Changes to a nanobody against a bacterial acylphosphatase

The target is acylphosphatase from a Gemmatimonadota bacterium: MSQGASAPETRRAFRVVGRVQGVGFRWWAFRHARELGLHGTVRNARDGSVELQVAGPPEAVERFRALMAAGPPGANVRGVEDLGAPDRPLPPTFEIVG

The starting nanobody, numbered sequentially rather than by an antibody scheme, is the first template: QVQLVESGGGLVQAGDSLRLSCAASGLFSRISLSGWFRQAPGREREFVASINSDGSTDYGTDSVKGRFAISRDNAKNTMYLQMNSLKPEDTAVYYCAAYIRTSSGRLYLYWGQGTQVTVSS

Backbone model:
């Protein structure tokens, strides 16, 4: 049975800016999203940023944001912009879409 | 069951090239993100390169960028790492890894057994 006390799911989009493409960032994001039980997407954007969309428990989303702010070795993250809730439905798993 | 098997490692001299292969076998619907990691004795496993199903690539530290090229052949379910201008510091066990979607629709992370690359000065 549902426990009725499951944490509400939070949906958020983030843009990670800095020296963040071509450094294994999408693998970093994929690994941590899977470890935290999040679903959503990650992609390299044309402006040089990495864009993420995630959904899951609010605490897991916040931990994910902190991990994206740190980034993998070789990255230089200057900032993580919160873009609010995604407009479109997210996939049921975490996927690299670009 | 799904397996990843690396091949192509060996002993070479500085300046040489090697091409590593990683073949996936078993029952699965598709390979998603795949890549190479390496581990030298006494060091943590480090990210070398990855390639997504759409062909986009990522590379680890700037020292491997420009010398290594990752590619995949979806028809053969095989991923490759072309390593050029090898240096002694590239000596490591190289592991392939892939997220593979099984027939159930779930993604699982699989690792190969590793292949030794030794670059002598």
């Amino acid at each position: 049975m549902s426990q009725g006390a499951s944490a509400p799911e939070t949906r958020r989009a983030f843009r990670v800016v800095g020296r963040v493409q071509g450094v294994g960032f999408r693998w970093w994001a994929f690994r941590h999203a899977r470890e935290l039980g999040l679903h959503g997407t990650v992609r390299n954007a044309r402006d040089g940023s990495v864009e993420l969309q995630v959904a899951g428990p609010p605490e897991a989303v916040e931990r994910f944001r902190a991990l994206m702010a740190a980034g993998p070795p070789g990255a230089n993250v200057r900032g993580v912009e919160d873009l609010g809730a995604p407009d479109r439905p997210l996939p049921p798993t975490f996927e690299i879409v670009g | 069951q799904v397996q990843l098997v690396e091949s192509g490692g060996g002993l070479v001299q500085a300046g040489d090239s090697l091409r590593l292969s990683c073949a996936a076998s078993g029952l699965f619907s598709r390979i998603s993100l795949s890549g190479w990691f390496r581990q030298a004795p006494g060091r943590e496993r480090e990210f070398v390169a990855s390639i997504n199903s759409d062909g986009s690539t990522d590379y680890g530290t700037d020292s491997v960028k420009g010398r290594f090229a990752i590619s995949r052949d979806n028809a053969k379910n095989t991923m490759y790492l072309q390593m050029n201008s090898l240096k002694p510091e590239d000596t490591a066990v190289y592991y392939c890894a892939a997220y593979i979607r099984t027939s159930s629709g779930r993604l699982y992370l699989y690792w190969g057994q590793g292949t030794q690359v030794t670059v002598s000065s």

All structures and binding effects here are computed predictions, not measurements.

Put simply, D58S is predicted to make this binder stick to the target far less tightly. Binder D58, in CDR2, lies against target G24 and forms a salt bridge with target R26. Serine is shorter and uncharged, and the mutant has no reliable pose, which suggests that the charge pair helps anchor the complex.

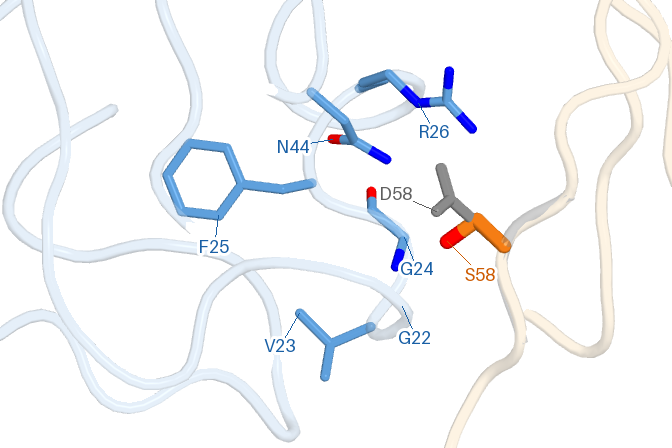
D58S near target G24 and R26, overlaid on the template's pose, with the old side chain gray, the new one orange and target residues blue. In every panel, a dashed line is a polar contact in that particular model; the description keeps to bonds found in a majority of the models.

The L33F, S56D mutant is expected to bind on par with the template. In CDR1, L33 contacts target W27 and I96, and the larger phenylalanine also reaches target R26 and F30. In CDR2, the hydrogen bond from S56 to target R26 becomes a salt bridge. Binder L107 loses target F30, however, so gains and losses may cancel. Neither change is kept.

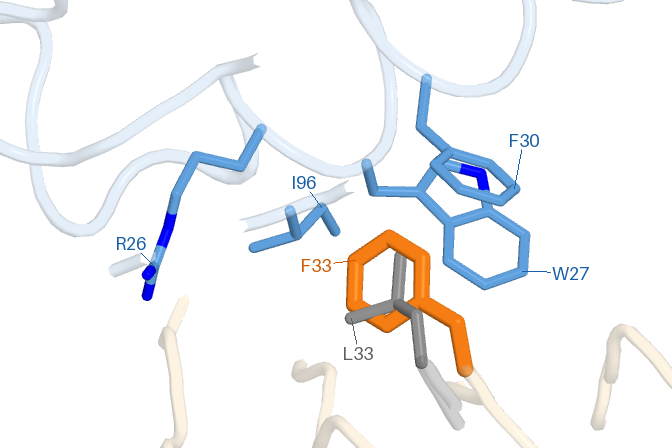
L33F among target R26, W27, F30 and I96.

Predicted engagement of the target by the Y108Q mutant persists about unchanged. This CDR3 tyrosine has no steady target contact, and glutamine only grazes target R34, so little seems to be at stake. The template stays.

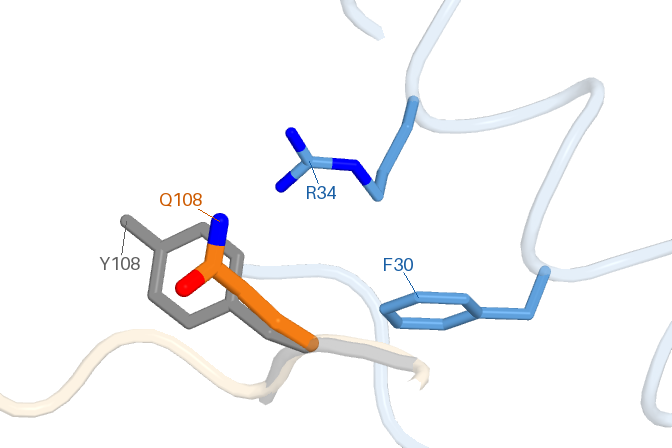
Y108Q near target F30 and R34, with the template overlaid on the mutant's pose.

Note on Y59Q: computed binding stays roughly put. The CDR2 tyrosine brushes the target loop at G22, V23 and G24, while glutamine brushes only G22. Nearby, binder N52 replaces S56 as a hydrogen-bond partner of target R26, binder L33 and Y99 gain contacts, and D58 leaves target G24. The reshuffle brings no net benefit and is not kept.

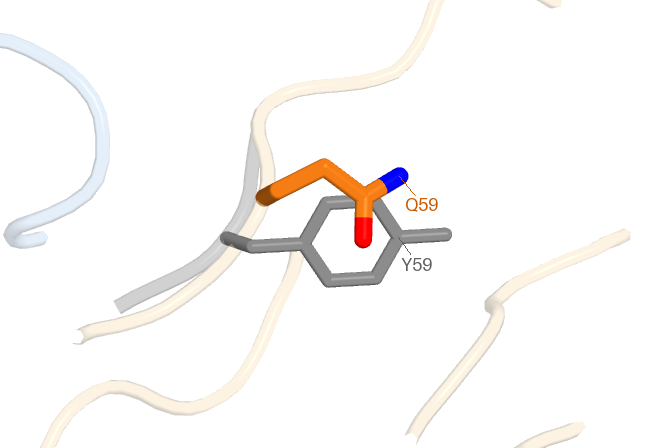
Y59Q, with the template overlaid on the mutant's pose and no target residue near enough to draw.

In simulations of the complex, the Y99R mutant binds far less favorably than the template. Y99, in CDR3, rests against W27 and F30 on the target helix. With arginine, no dependable pose emerges. A positive charge is probably unwelcome on this hydrophobic patch, close to target R31 and R34.

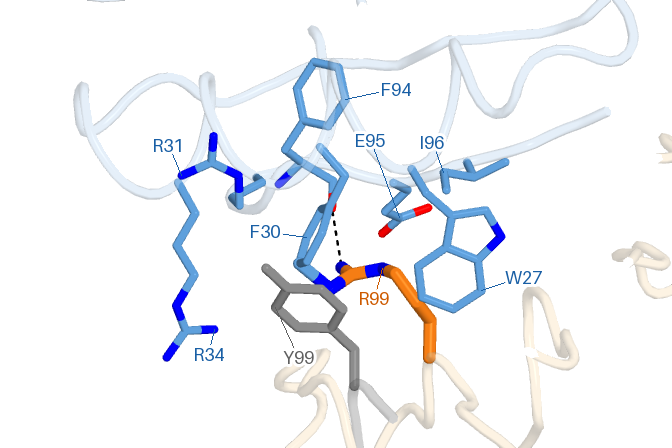
Y99R with target W27, F30, R31, R34 and I96.

Mutant D58Q has sharply diminished predicted binding. Glutamine can donate and accept hydrogen bonds, but it cannot replace the aspartate's salt bridge to target R26, and the pose becomes uncertain. As with serine, polarity alone appears insufficient.

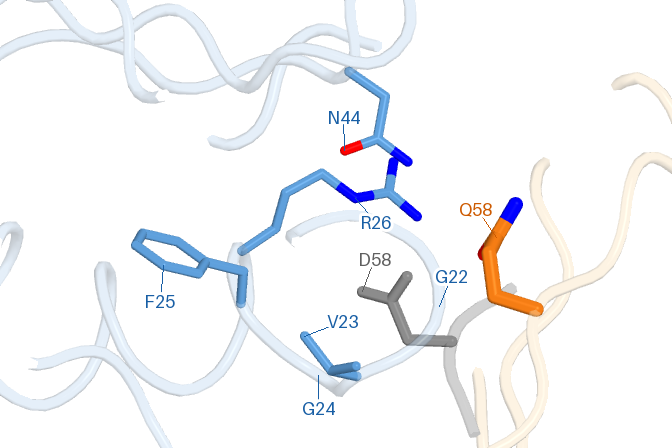
D58Q beside target G22, G24, R26 and N44.

Put simply, N52Q with S56W makes the modelled binder stick less tightly. In the template's CDR2, N52 touches target I96 and hydrogen-bonds to its backbone, while S56 hydrogen-bonds to target R26. The mutant cannot be placed with confidence. Either larger side chain could disturb these short polar links, and their effects cannot be separated.

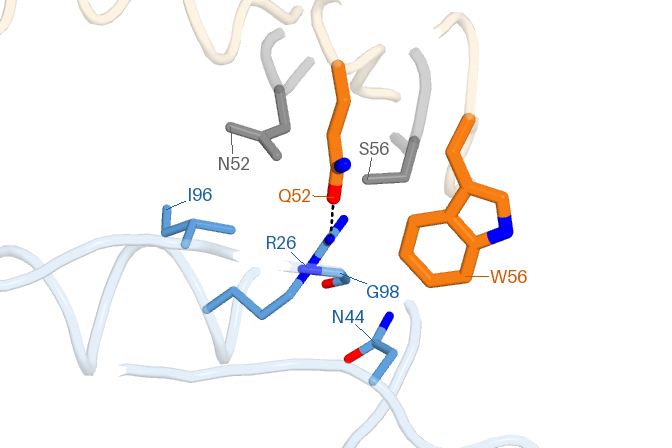
N52Q and S56W near target R26, N44 and I96.

The Y108K mutant is expected to bind about as well as the template. Neither tyrosine nor lysine holds a steady target contact from this CDR3 position, which probably explains why even an added positive charge is tolerated. The change is not adopted.

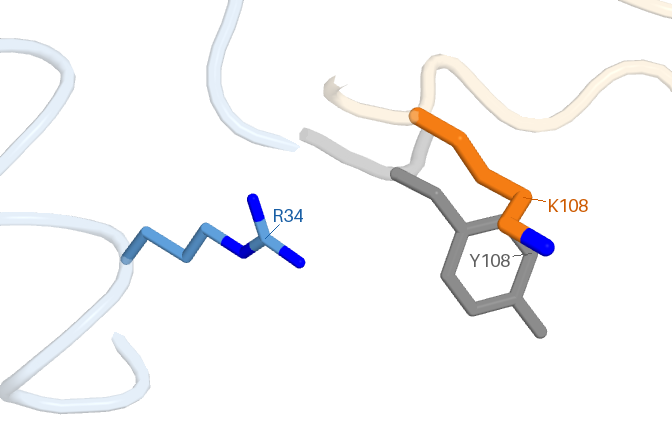
Y108K with target R34.

Engagement of the target by the D58N mutant wanes in the prediction, and no trustworthy pose remains. Asparagine has nearly the size and shape of aspartate but lacks its charge. This is the cleanest sign so far that the negative charge facing target R26 matters.

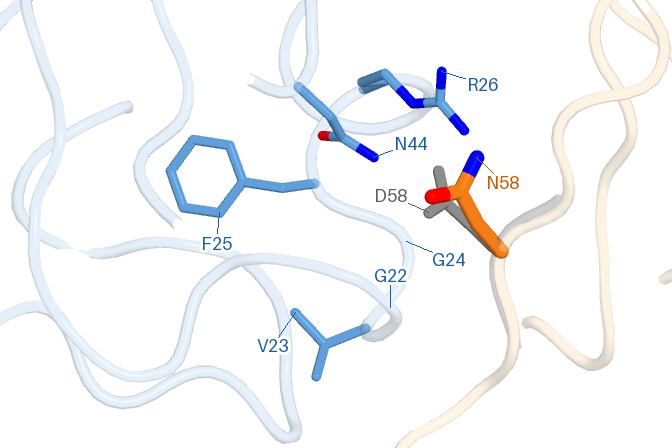
D58N near target G24, R26 and N44, overlaid on the template's pose.

Note on S34D with Y108N: predicted binding goes down. Binder S34, in CDR1, lightly touches target W27, while Y108 has no steady partner. The mutant's placement is unresolved. Since position 108 tolerates glutamine and lysine, the likelier cause is a carboxylate beside the tryptophan ring, although neither change is tested alone.

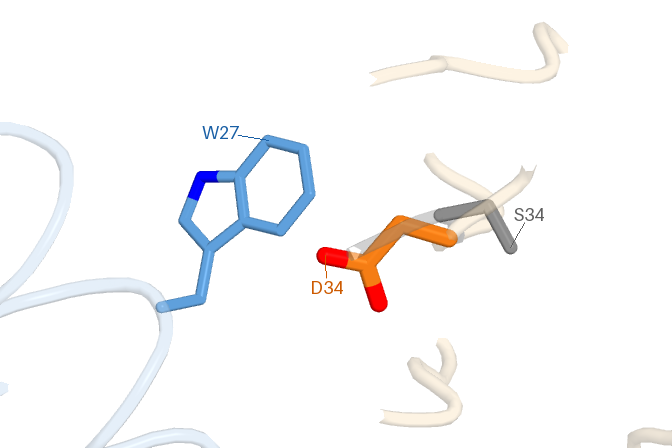
S34D next to target W27, overlaid on the template's pose.

In simulations, the G35Y mutant binds much less favorably than the template. G35, in CDR1, only just meets target W27, and with tyrosine there is no convincing pose. Having no side chain, glycine probably leaves room for the target's tryptophan that a bulky ring would take away.

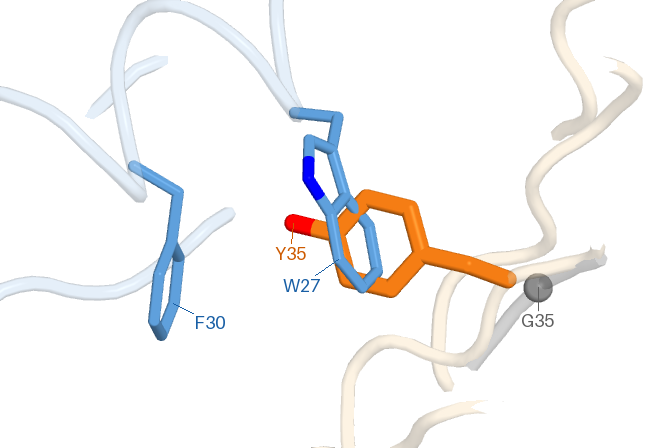
G35Y with target W27 and F30, overlaid on the template's pose.

For mutant S50V, L107Q, computed binding is greatly diminished. S50, in CDR2, skims target W27. L107, in CDR3, lies against target F30 and hydrogen-bonds through its backbone to target R34. The mutant has no reliable pose. Valine may crowd the tryptophan, or glutamine may be too polar for the phenylalanine, and the pair does not reveal which.

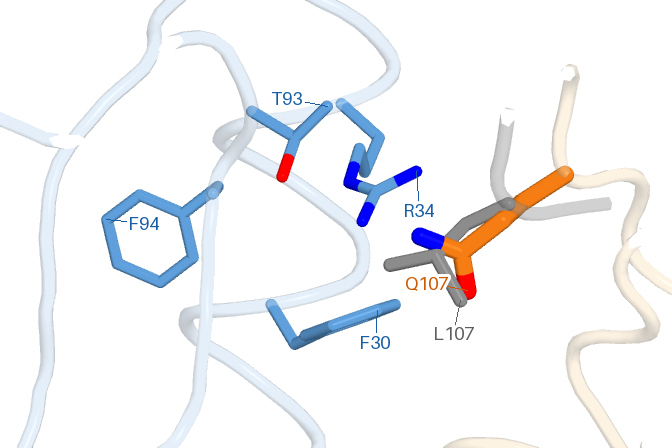
L107Q near target F30, R34 and F94.

Put simply, L109S is predicted to loosen the binder's hold considerably. This CDR3 leucine leans on target W27, and with serine the pose is no longer dependable. The short side chain presumably gives up that contact without reaching any other partner.

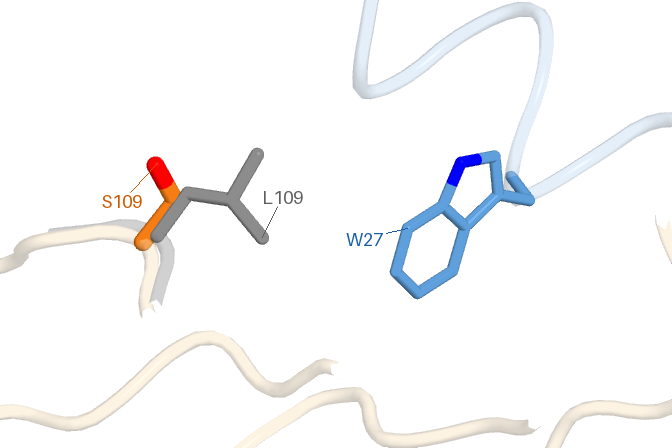
L109S beside target W27, overlaid on the template's pose.

The G55E, L109E mutant is predicted to bind more strongly than the template. Position 55, in CDR2, has no steady target contact before or after. At 109, glutamate trades the leucine's contact with target W27 for a salt bridge to target R31, a replacement that serine cannot offer. Elsewhere, binder T61 gains a backbone-to-backbone hydrogen bond with target G22, D58 moves its packing from target G24 to R26, and S56 loses its bond to that arginine. The new salt bridge is a plausible cause, though it is not isolated. Both changes enter the template.

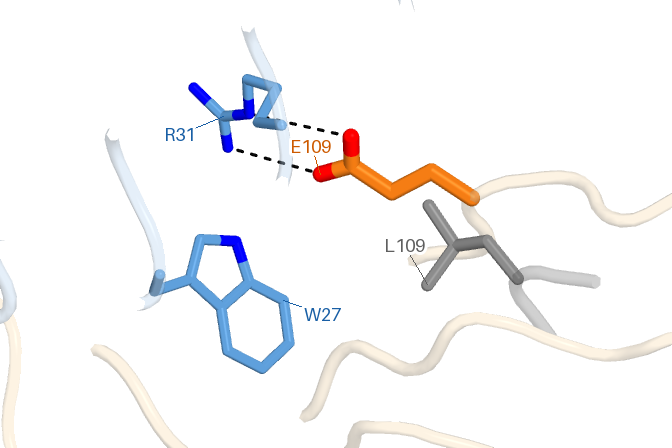
L109E with target W27 and R31.

Predicted engagement of the target by the Y99L mutant intensifies greatly. In the current template, Y99 contacts target W27, F30, R31 and R34. Leucine keeps the aromatic residues, leaves the arginines and reaches target I96. A compact nonpolar side chain seems to fit this patch better than tyrosine or arginine does.

The surroundings adjust too. Binder F47 meets target G22, D58 hydrogen-bonds to the backbone of that glycine, and N52 switches its hydrogen bond from target I96 to R26. Binder L33 and S50 lose contact with target F30 and W27, respectively. Y99L joins the template.

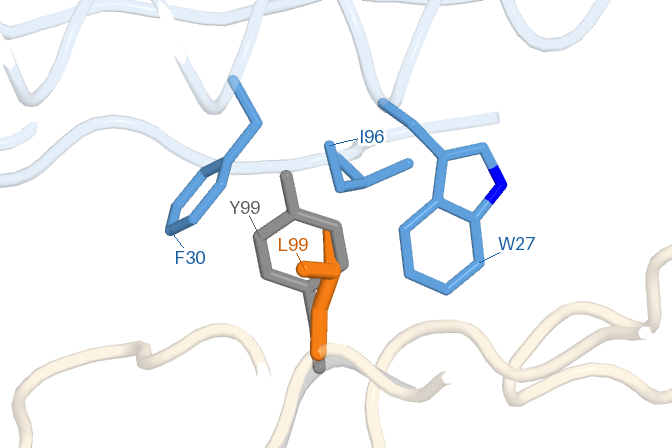
Y99L among target W27, F30 and I96, with the template overlaid on the mutant's pose.

Note on L33F with D58W: modelled binding drops steeply. Binder L33 now contacts target R26 and W27, and D58 bonds to the backbone of target G22. The mutant yields no credible pose. L33F was tolerated in an earlier pair, so suspicion falls on tryptophan, which removes the charge at 58 and adds bulk beside the target loop.

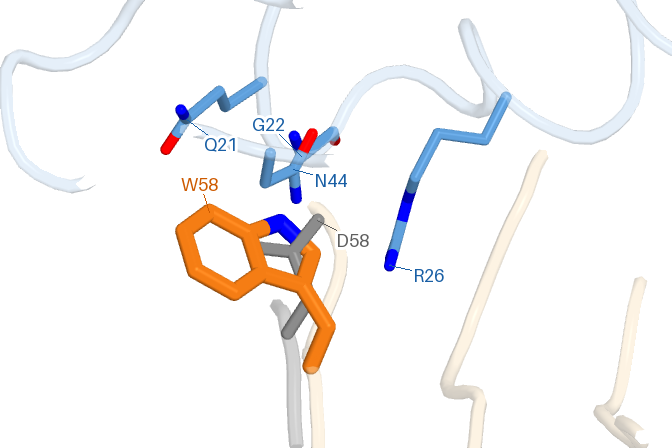
D58W near target Q21, G22, R26 and N44.

In simulations, the G35L, L99M mutant binds far less favorably than the template. Leucine at 35 presses on target W27, which glycine only grazes. Methionine at 99 keeps target F30 but loses W27 and I96. The pose shifts: binder S56 and D58 gain contacts, while framework E44 loses target P73 and framework F47 loses target G22 and V23. Together with G35Y, this suggests that filling the space at 35 displaces the target, though methionine may share the blame.

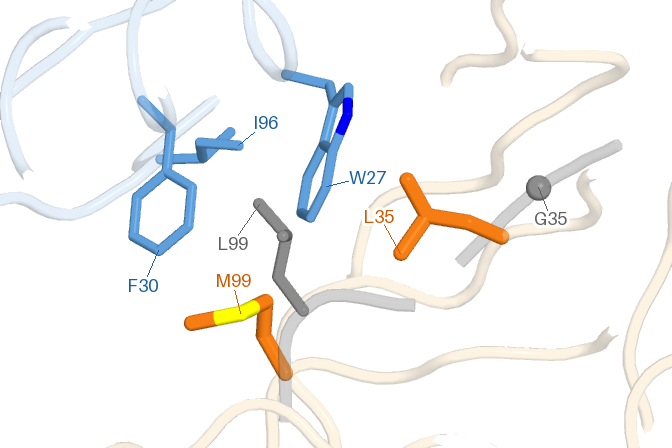
G35L and L99M with target W27, F30 and I96.

Mutant D58E shows enhanced predicted binding. The template's aspartate hydrogen-bonds to the backbone of target G22. Glutamate keeps that bond, nestles against G22, and adds a salt bridge to target R26 and a hydrogen bond to target N44, although binder E109 loses contact with target F30. The extra methylene apparently lets the carboxylate reach these partners together. Glutamine, of similar length, fared poorly on the earlier template, so reach seems useful only with the charge. D58E is carried forward.

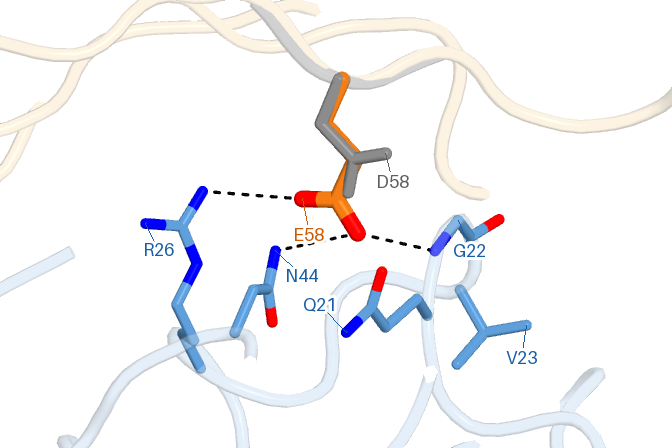
D58E among target G22, R26 and N44.

Put simply, I100V leaves the binder sticking about as before in the prediction. Neither side chain at this CDR3 position has steady contact with the target, so losing a methyl group appears to matter little. The template keeps isoleucine.

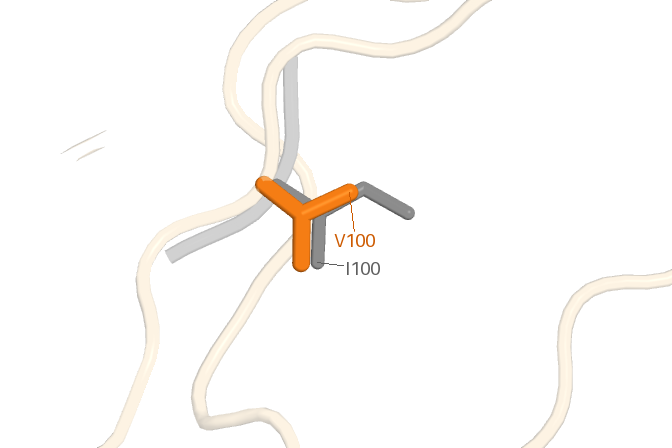
I100V, with no target residue near enough to draw.

The best design carries G55E, D58E, Y99L and L109E. It has a confidently modelled interface and is predicted to bind far better than the start. Its sequence is: QVQLVESGGGLVQAGDSLRLSCAASGLFSRISLSGWFRQAPGREREFVASINSDESTEYGTDSVKGRFAISRDNAKNTMYLQMNSLKPEDTAVYYCAALIRTSSGRLYEYWGQGTQVTVSS

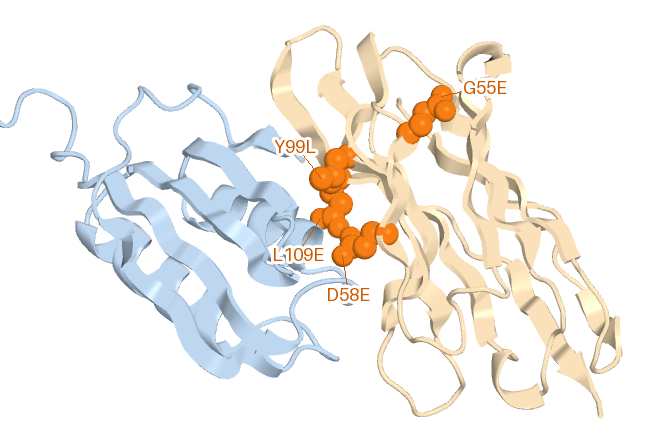
The whole final complex, with the target pale blue, the binder pale orange and the side chains that differ from the start as orange spheres.

The predictions favor a binder that gives nonpolar cover to target W27, F30 and I96. Leucine at binder 99 touches all of these and is the best residue tried there. Binder L33, F37 and A97 help surround the tryptophan, L107 covers the phenylalanine, and glycine at 35 appears to leave necessary room. Framework F47 lies along the target loop from G22 to G24.

Around this core, the predictions favor acidic side chains long enough to reach the target's arginines. Binder E58 pairs with target R26 while bonding to target G22 and N44, and binder E109 pairs with target R31. The small polar binder residues S50 and N52 also bond to target R26, and binder R101 pairs with target E95. Binder positions 59, 100 and 108 tolerate the single changes tried, and E55 has no demonstrated role.

The predictions disfavor an uncharged residue at binder 58, bulk at 35, arginine at 99 and serine at 109. Less certainly, since they appear only in paired changes, an acid at 34, larger residues at 50, 52 and 56, methionine at 99 and glutamine at 107 are also worth avoiding.